# Designing a nanobody against a bacterial DNA-binding protein

Target, a bacterial DNA-binding protein: MADTAKISDLLEALDRLSPRIPVQIDLWSVREIAAYLKRSDAVVRDRIVAIPDFPPAIRLPTASGIGRGQPLWKARDVIAWAENYQERD

Starting nanobody binder, numbered sequentially along its chain: DVQLVESGGGLVQPGGSLRLSCAYSGSISRNSIMDWYRQAPGKERELVAGIIRTPKTGADSTNYADSVKGRFTISRDSAKNTVYLQMNSLKPEDTAVYYCNALVFRRGGLQDYWGQGTQVTVSS

Predicted starting complex, target first:
Amino acid sequence: MADTAKISDLLEALDRLSPRIPVQIDLWSVREIAAYLKRSDAVVRDRIVAIPDFPPAIRLPTASGIGRGQPLWKARDVIAWAENYQERD
Amino acid sequence: DVQLVESGGGLVQPGGSLRLSCAYSGSISRNSIMDWYRQAPGKERELVAGIIRTPKTGADSTNYADSVKGRFTISRDSAKNTVYLQMNSLKPEDTAVYYCNALVFRRGGLQDYWGQGTQVTVSS
């Protein structure tokens, strides 16, 4: 039936079946935060993470030891933050 | 449901001023994020200014695009359910449809609400 699937697509699917990091210990980049909030990466980077009570970023050392890596955030903190803004209905 | 209605657009000469209003209906929490966006013909919609009241501090925080800093001021009158954009020293490149946006955190997820837009034209 679907015997034309590319080997690379299958390998990506198998990689995605790997165990996911539990959200309570996961670290999110701007991309994951944007996916969670259903906003663009640019809006998250420029608008959302600049909000005064948004959780603090974590910047891990680079493998070279020069400079700092891209900012990351604890997923559980981002979720808790967003839920503080939830409208009561 | 939440509804947003912009007003105050029009034709103005360079150097002039306009004040846009965004009246919102419905039960918008004081925690809502309120933004003004604009879209010129053939261009992507861009953020112009935003205002947010954070739940923990209760204080308003504002932000502006670099292209409008010092010329535009966003404000909120929660008693009137209205957000304003005061636009001074207008330039032809400010010509666009201006949209009010509310970003509301709901139980089912983060929800956008958009107004219909109001035209601002800066031309001699």

All structures and outcomes here are computed predictions, and none has been confirmed by experiment.

## 1. Position 50

Does aspartate in place of the binder's Gly50 make it stick better to the target?

Prediction: No, it makes binding worse. The substitution adds a charge to CDR2 where there was no side chain. Neither version has a reliable placement on the target, so contacts cannot explain the drop. The starting design remains the current lead.

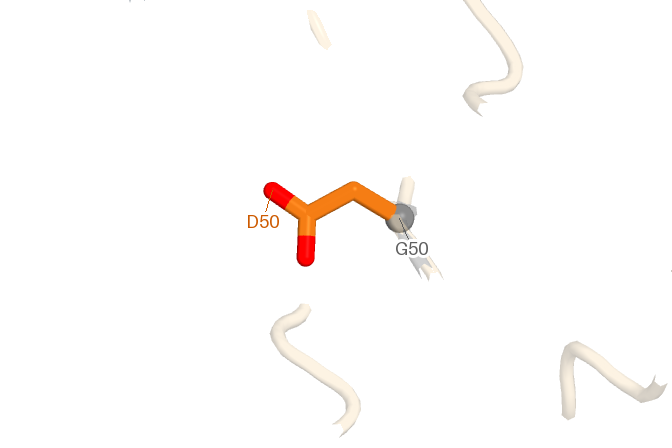
Aspartate in place of Gly50, with the old binder overlaid on the new pose and no target residue close enough to draw; close-ups show old side chains in gray, new ones in orange and target residues in blue. Each close-up shows one of several predicted models, with close polar atoms joined by dashes; the text counts only contacts that most of the models share.

## 2. Position 29

If glutamate in place of Ser29 were the only difference from the current lead, would binding remain the same?

Prediction: No, it would decrease. A small polar side chain in CDR1 becomes longer and acidic. Docking is uncertain before and after, leaving the cause unknown, and Ser29 stays.

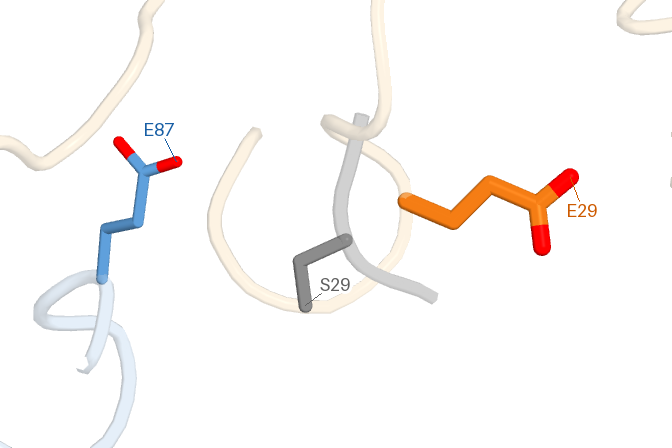
Glutamate in place of Ser29, shown with the target's Glu87.

## 3. Positions 54 and 105

What is the expected outcome of serine in place of Thr54 together with aspartate in place of Phe105?

Prediction: Probably diminished binding. CDR2 loses a methyl group, while CDR3 trades an aromatic ring for a charge. There is still no dependable pose, and the two effects cannot be separated. Neither substitution is kept.

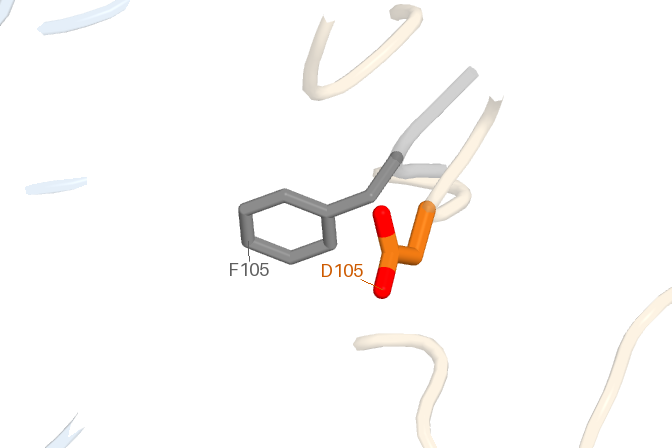
Aspartate in place of Phe105, with the old binder overlaid on the new pose and no target residue within drawing range.

## 4. Position 27

True or false: alanine in place of Ser27 would boost the binder's predicted affinity.

Prediction: False; affinity stays about level. Removing this CDR1 hydroxyl leaves the binder's placement unresolved. The starting design is still the current lead.

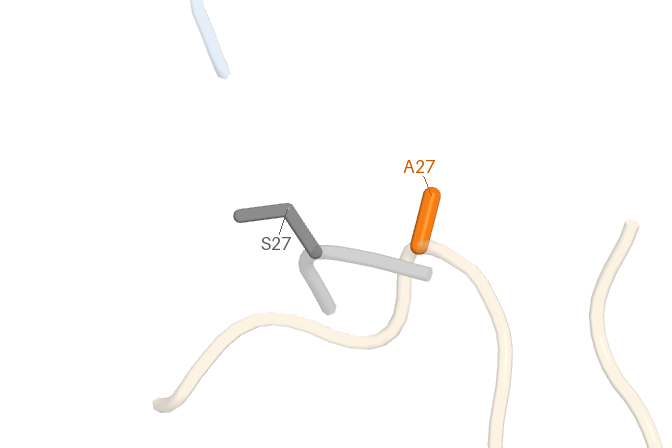
Alanine in place of Ser27, with no target residue near enough to show.

## 5. Position 112

Does glutamate in place of Asp112 help the binder hold on to the target?

Prediction: Yes, it improves binding. A well-defined pose appears, in which Glu112 of CDR3 forms a salt bridge with the target's Arg39. Both side chains are acidic, but glutamate is one methylene longer, and that reach may be what lets the charges pair. This design becomes the current lead.

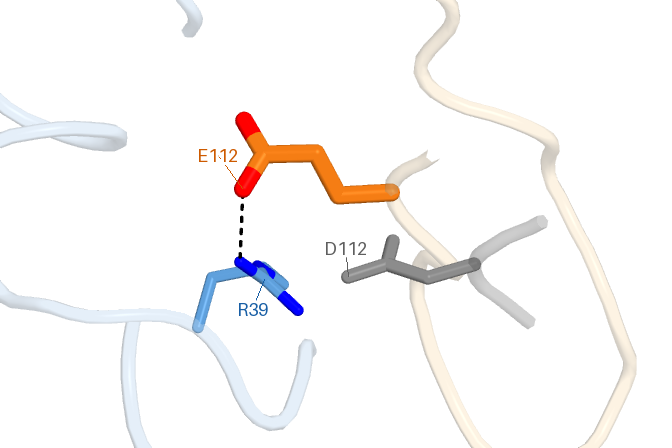
Glutamate in place of Asp112, shown with the target's Arg39.

## 6. Positions 106 and 112

With phenylalanine in place of Arg106 and valine in place of Glu112, would binding remain the same?

Prediction: No, it would decrease. Position 106 in CDR3 keeps its backbone hydrogen bond to the target's Gln86, a bond that needs no particular side chain. Val112 rests against the target's Arg39 but cannot form a salt bridge. The lost charge pair is a plausible cause, though the paired substitutions leave that unproven. The current lead stands.

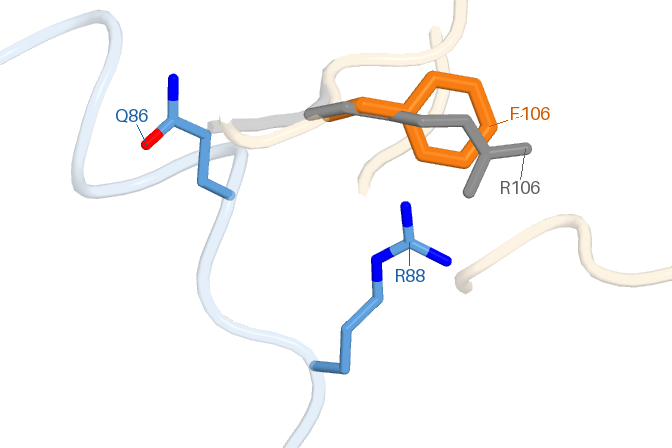
Phenylalanine in place of Arg106, shown with the target's Gln86 and Arg88.

## 7. Position 103

How is binding expected to respond to tryptophan in place of Leu103?

Prediction: Probably greatly diminished binding. In the current lead, this CDR3 leucine only grazes the target's Val43 and Ile48. With tryptophan, the binder no longer docks reliably. Light contact need not mean spare room, and the rigid double ring may be too large here. Leu103 is retained.

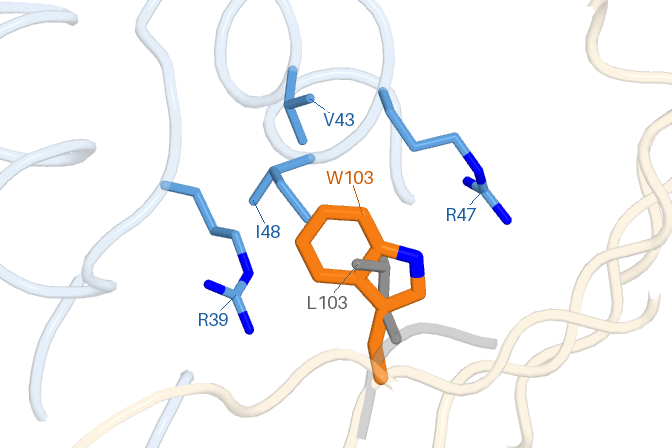
Tryptophan in place of Leu103, shown with the target's Arg39, Val43, Arg47 and Ile48.

## 8. Positions 107 and 112

True or false: serine in place of Arg107, with tyrosine in place of Glu112, would raise predicted affinity.

Prediction: False; affinity falls sharply. In the current lead, Arg107 of CDR3 just brushes the target's Gln86, while Glu112 pairs with the target's Arg39. The new design has no trustworthy pose. Tyrosine cannot supply the negative charge, which again suggests that the salt bridge matters, but Ser107 may contribute too. Both substitutions are dropped.

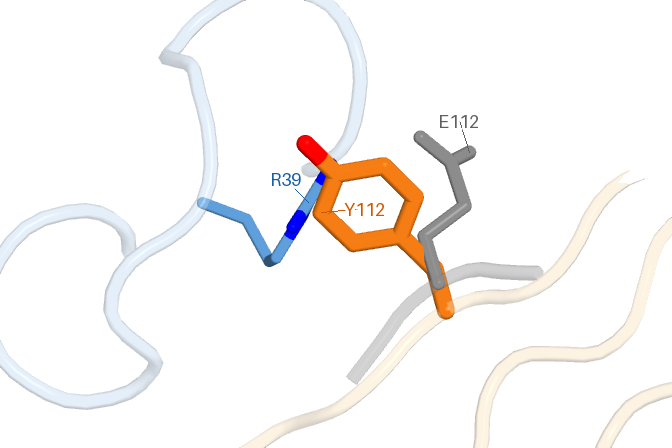
Tyrosine in place of Glu112, with the variant overlaid on the earlier design's pose and the target's Arg39 drawn.

## 9. Positions 54 and 109

Do serine in place of Thr54 and leucine in place of Gly109 make the binder stick better?

Prediction: No, they make binding much worse. Beforehand, Thr54 lies against the target's Asp53, and Gly109 in CDR3 makes slight contact with the target's Tyr36 and Leu37. Afterward, the placement is uncertain. Serine offers less packing surface, and leucine may crowd a loop that relies on glycine's flexibility. Either could be responsible, and neither is carried forward.

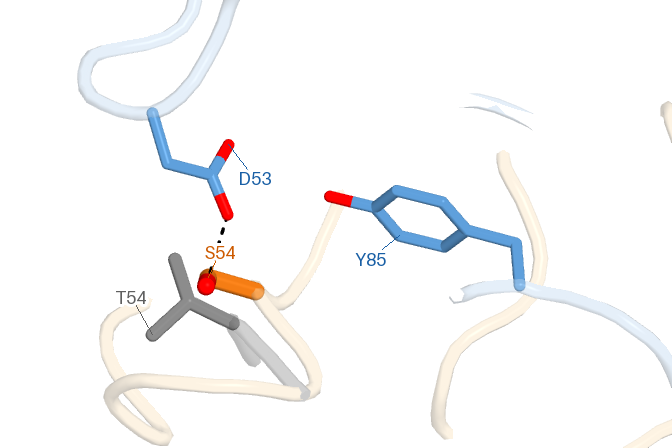
Serine in place of Thr54, shown with the target's Asp53 and Tyr85.

## 10. Position 105

If isoleucine in place of Phe105 were the only change to the current lead, would binding hold steady?

Prediction: No, it would decrease steeply. The binder's Phe105 nestles against Trp81, Ala82, Tyr85 and Gln86 on a target helix. With isoleucine there is no convincing pose. Both side chains are hydrophobic, so this partly aromatic patch seems to call for a particular shape as well. Phe105 stays.

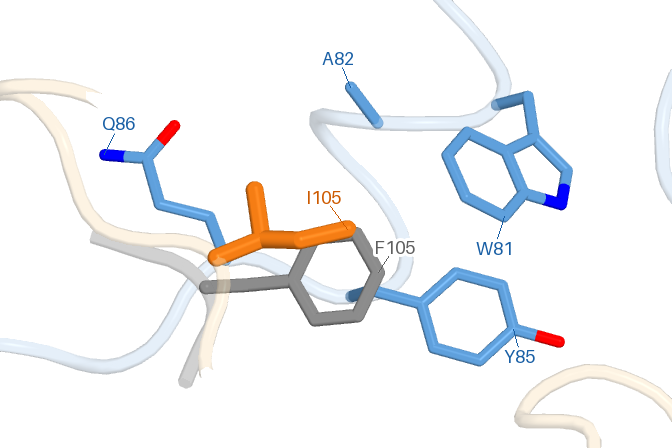
Isoleucine in place of Phe105, shown with the target's Trp81, Ala82, Tyr85 and Gln86.

## 11. Positions 31 and 109

What outcome is expected from aspartate in place of Asn31 and aspartate in place of Gly109?

Prediction: Probably much weaker binding. Asn31 in CDR1 packs against the target's Tyr85 and hydrogen-bonds to its backbone, while Gly109 skims the target's Tyr36 and Leu37. The new design loses the defined pose. Aspartate lacks asparagine's side-chain hydrogen bond donor, and at 109 it puts a charge beside hydrophobic residues. Either could hurt, and the current lead is unchanged.

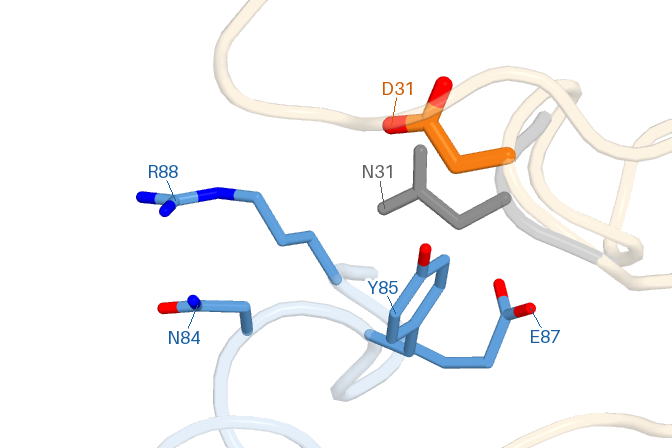
Aspartate in place of Asn31, shown with the target's Asn84, Tyr85, Glu87 and Arg88.

## 12. Position 105

True or false: tryptophan in place of Phe105 would strengthen predicted binding.

Prediction: False; affinity drops a long way. Phenylalanine's fit against the target's Trp81, Ala82, Tyr85 and Gln86 gives way to uncertain docking, even though tryptophan is also aromatic. Taken with the isoleucine result, this suggests a site suited to a flat ring of phenylalanine's size. The substitution is discarded.

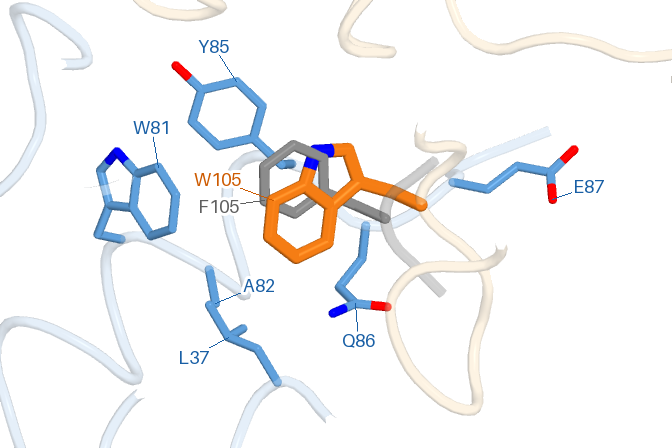
Tryptophan in place of Phe105, shown with the target's Leu37, Trp81, Ala82, Tyr85, Gln86 and Glu87.

## 13. Position 110

Does glycine in place of Leu110 give the binder a better grip?

Prediction: No, binding gets far worse. Leu110 in CDR3 packs against the target's Leu37, Arg39 and Ile48, and makes a backbone-to-backbone hydrogen bond with that Leu37. With glycine, no reliable pose remains. Glycine could in principle make the same bond, so the likely losses are hydrophobic packing and the restraint that holds the backbone in position. Leu110 is kept.

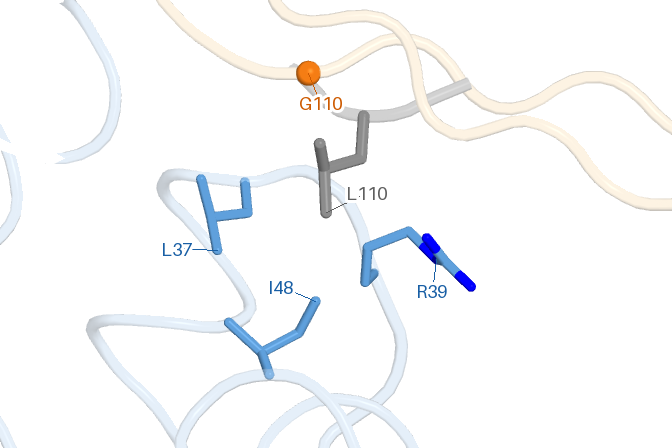
Glycine in place of Leu110, shown with the target's Leu37, Arg39 and Ile48.

## 14. Position 55

If valine in place of Pro55 were the only difference from the current lead, would binding remain the same?

Prediction: No, it would increase. Pro55 in CDR2 packs against the target's Asn84 and Tyr85. Valine keeps that packing, extends it to the target's Arg88, and forms backbone hydrogen bonds to the target's Asp53 and Tyr85.

Its neighbors gain too: the binder's Thr54 now meets the target's Pro52, and the binder's Lys56 lies against the target's Asp53 and bonds to it through the backbone. Elsewhere, the binder's Phe105 loses touch with the target's Ala82. Replacing proline frees a backbone NH and loosens the loop, which probably lets CDR2 settle closer. This design, with Val55 and Glu112, becomes the current lead.

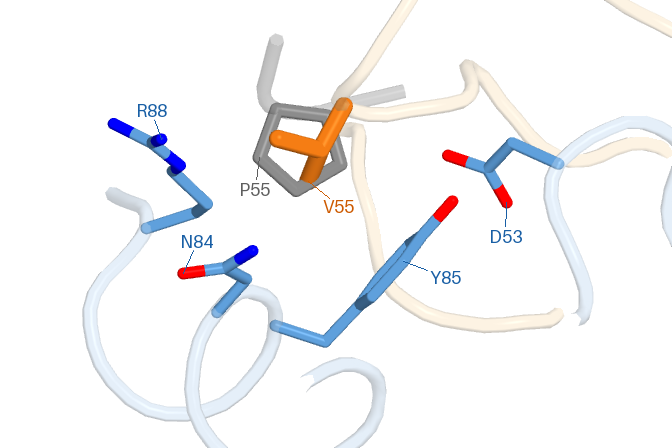
Valine in place of Pro55, shown with the target's Asp53, Asn84, Tyr85 and Arg88.

## 15. Position 54

What is the expected binding outcome of proline in place of Thr54?

Prediction: Probably diminished binding. Both residues pack against the target's Pro52 and Asp53, so the contacts do not explain the difference. Proline may restrict the shape of CDR2 unfavorably. Thr54 stays in the current lead.

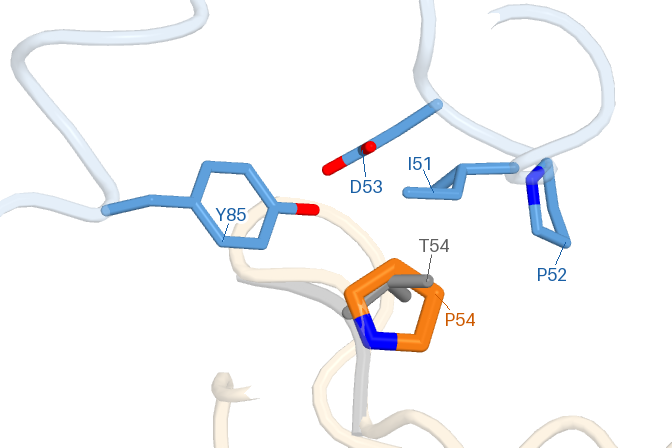
Proline in place of Thr54, shown with the target's Ile51, Pro52, Asp53 and Tyr85.

## 16. Position 31

True or false: glutamate in place of Asn31 would boost predicted affinity.

Prediction: False; affinity goes down markedly. In the current lead, Asn31 packs against the target's Tyr85 and Arg88. Glutamate keeps only the Tyr85 contact and forms no salt bridge with the arginine. Backbone hydrogen bonds also vanish from the binder's Val55 to the target's Asp53, and from the binder's Arg106 to the target's Gln86. An acid here appears to unsettle the neighboring loops, consistent with the earlier design containing Asp31. Asn31 is retained.

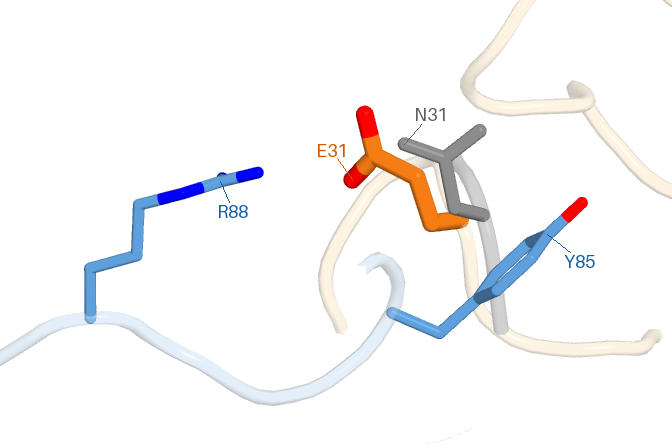
Glutamate in place of Asn31, shown with the target's Tyr85 and Arg88.

## 17. Positions 33 and 106

Do tryptophan in place of Ile33 and proline in place of Arg106 help the binder stick?

Prediction: No, they make binding much worse. Ile33 in CDR1 sits against the target's Arg47 and Ile51, and the backbone of Arg106 bonds to the target's Gln86. After the substitutions, docking is unreliable. Tryptophan may overfill its site, while proline removes a backbone NH and constrains CDR3. Their effects cannot be separated, and neither is kept.

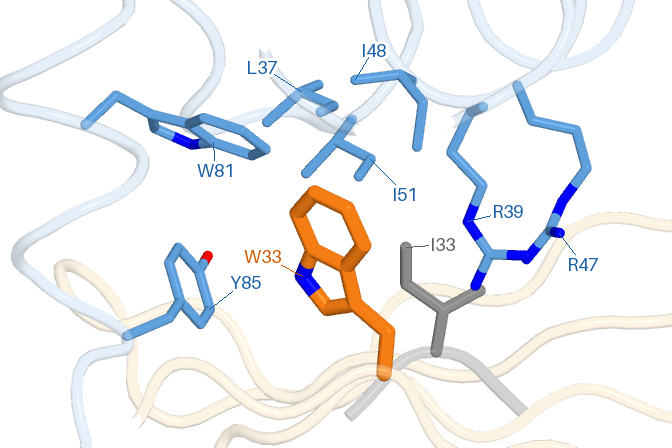
Tryptophan in place of Ile33, shown with the target's Leu37, Arg39, Arg47, Ile48, Ile51, Trp81 and Tyr85.

## 18. Positions 54 and 103

With leucine in place of Thr54 and methionine in place of Leu103, would binding stay where it is?

Prediction: No, it would increase. Leu54 keeps threonine's contacts with the target's Pro52 and Asp53 while offering more nonpolar surface. Leu103 only grazes the target's Arg39, Val43 and Ile48, whereas Met103 packs against that Val43. Methionine's slender, flexible chain may fit where tryptophan seemingly cannot. Neither substitution is tested alone, so the gain belongs to the pair, and both enter the current lead.

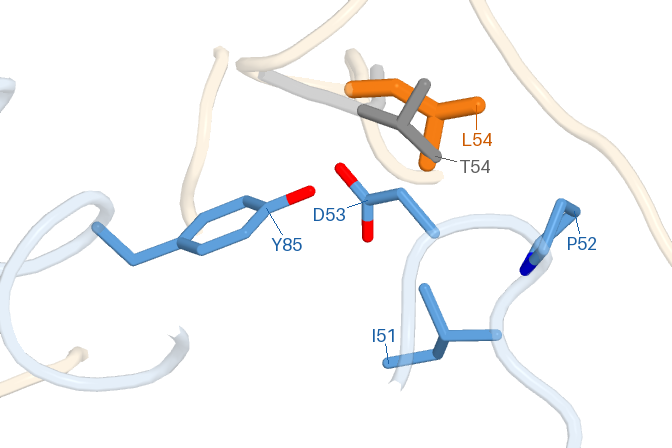
Leucine in place of Thr54, shown with the target's Ile51, Pro52, Asp53 and Tyr85.

## 19. Positions 52 and 105

What is the expected outcome of tryptophan in place of Ile52 together with serine in place of Phe105?

Prediction: Probably severely diminished binding. The binder's Ile52, in CDR2, packs against the target's Ile51 and Tyr85. Phe105 packs against the target's Trp81, Tyr85 and Gln86, and its backbone bonds to the target's Asp89. The new design has no dependable pose. Losing the ring fits the other results at 105, although crowding by Trp52 could also contribute. The current lead stands.

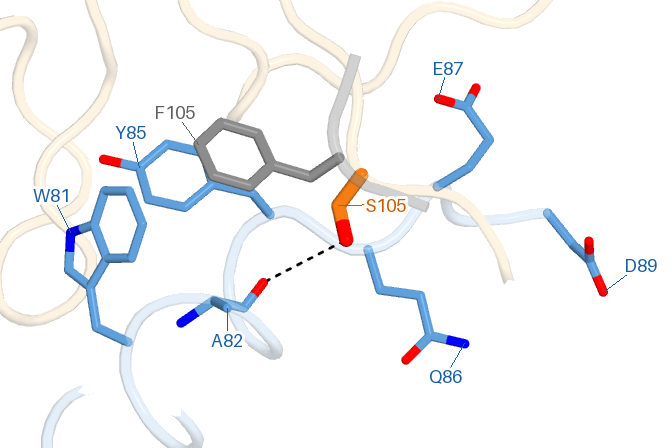
Serine in place of Phe105, shown with the target's Trp81, Ala82, Tyr85, Gln86, Glu87 and Asp89.

## What this target wants from a binder

The best design overall is design 18, which carries Leu54, Val55, Met103 and Glu112. It has a confidently modelled interface and is predicted to bind far better than the starting nanobody.

Its sequence: DVQLVESGGGLVQPGGSLRLSCAYSGSISRNSIMDWYRQAPGKERELVAGIIRLVKTGADSTNYADSVKGRFTISRDSAKNTVYLQMNSLKPEDTAVYYCNAMVFRRGGLQEYWGQGTQVTVSS

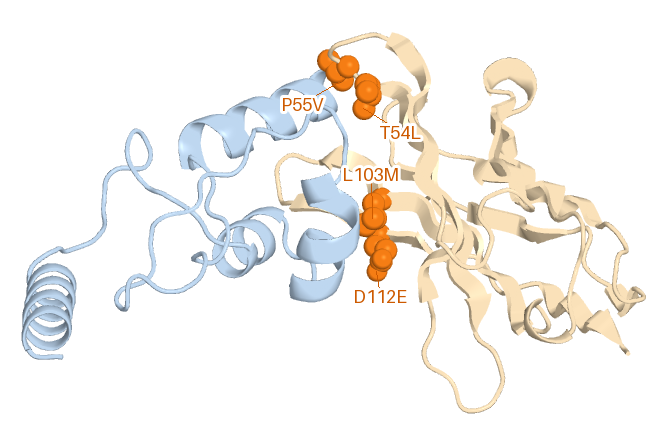
The whole final complex, with the target in pale blue, the binder in pale orange and side chains that differ from the start as orange spheres.

In CDR3, the predictions favor phenylalanine at 105 against the target's Trp81, Tyr85 and Gln86, and a hydrophobic leucine at 110 against the target's Leu37, Arg39 and Ile48. They also favor glutamate at 112, an acid long enough to pair with that Arg39. The binder's backbone adds hydrogen bonds at 105, 106, 108 and 110.

In CDR2, they favor valine over proline at 55, beside the target's Asn84, Tyr85 and Arg88. Leucine at 54, against the target's Pro52 and Asp53, is favored jointly with methionine at 103, against the target's Val43.

In CDR1, they favor neutral asparagine at 31, beside the target's Tyr85 and Arg88. The binder's Ile33 and Ile52 pack against the target's Ile51, though neither is varied alone. The target's Arg47 forms a salt bridge with the binder's Asp35 and a hydrogen bond with its framework Asn63, both untested by substitution.

The predictions argue against proline at 54, an acid at 31, glycine at 110 and any of the replacements tried at 105. Every design that adds tryptophan fares much worse, and designs that replace Gly109 or Glu112 also lose ground, though always alongside another substitution. Overall, the predictions favor closely fitting, medium-sized hydrophobic side chains, loops free to form backbone hydrogen bonds, and acidic side chains placed to pair with the target's Arg39 and Arg47.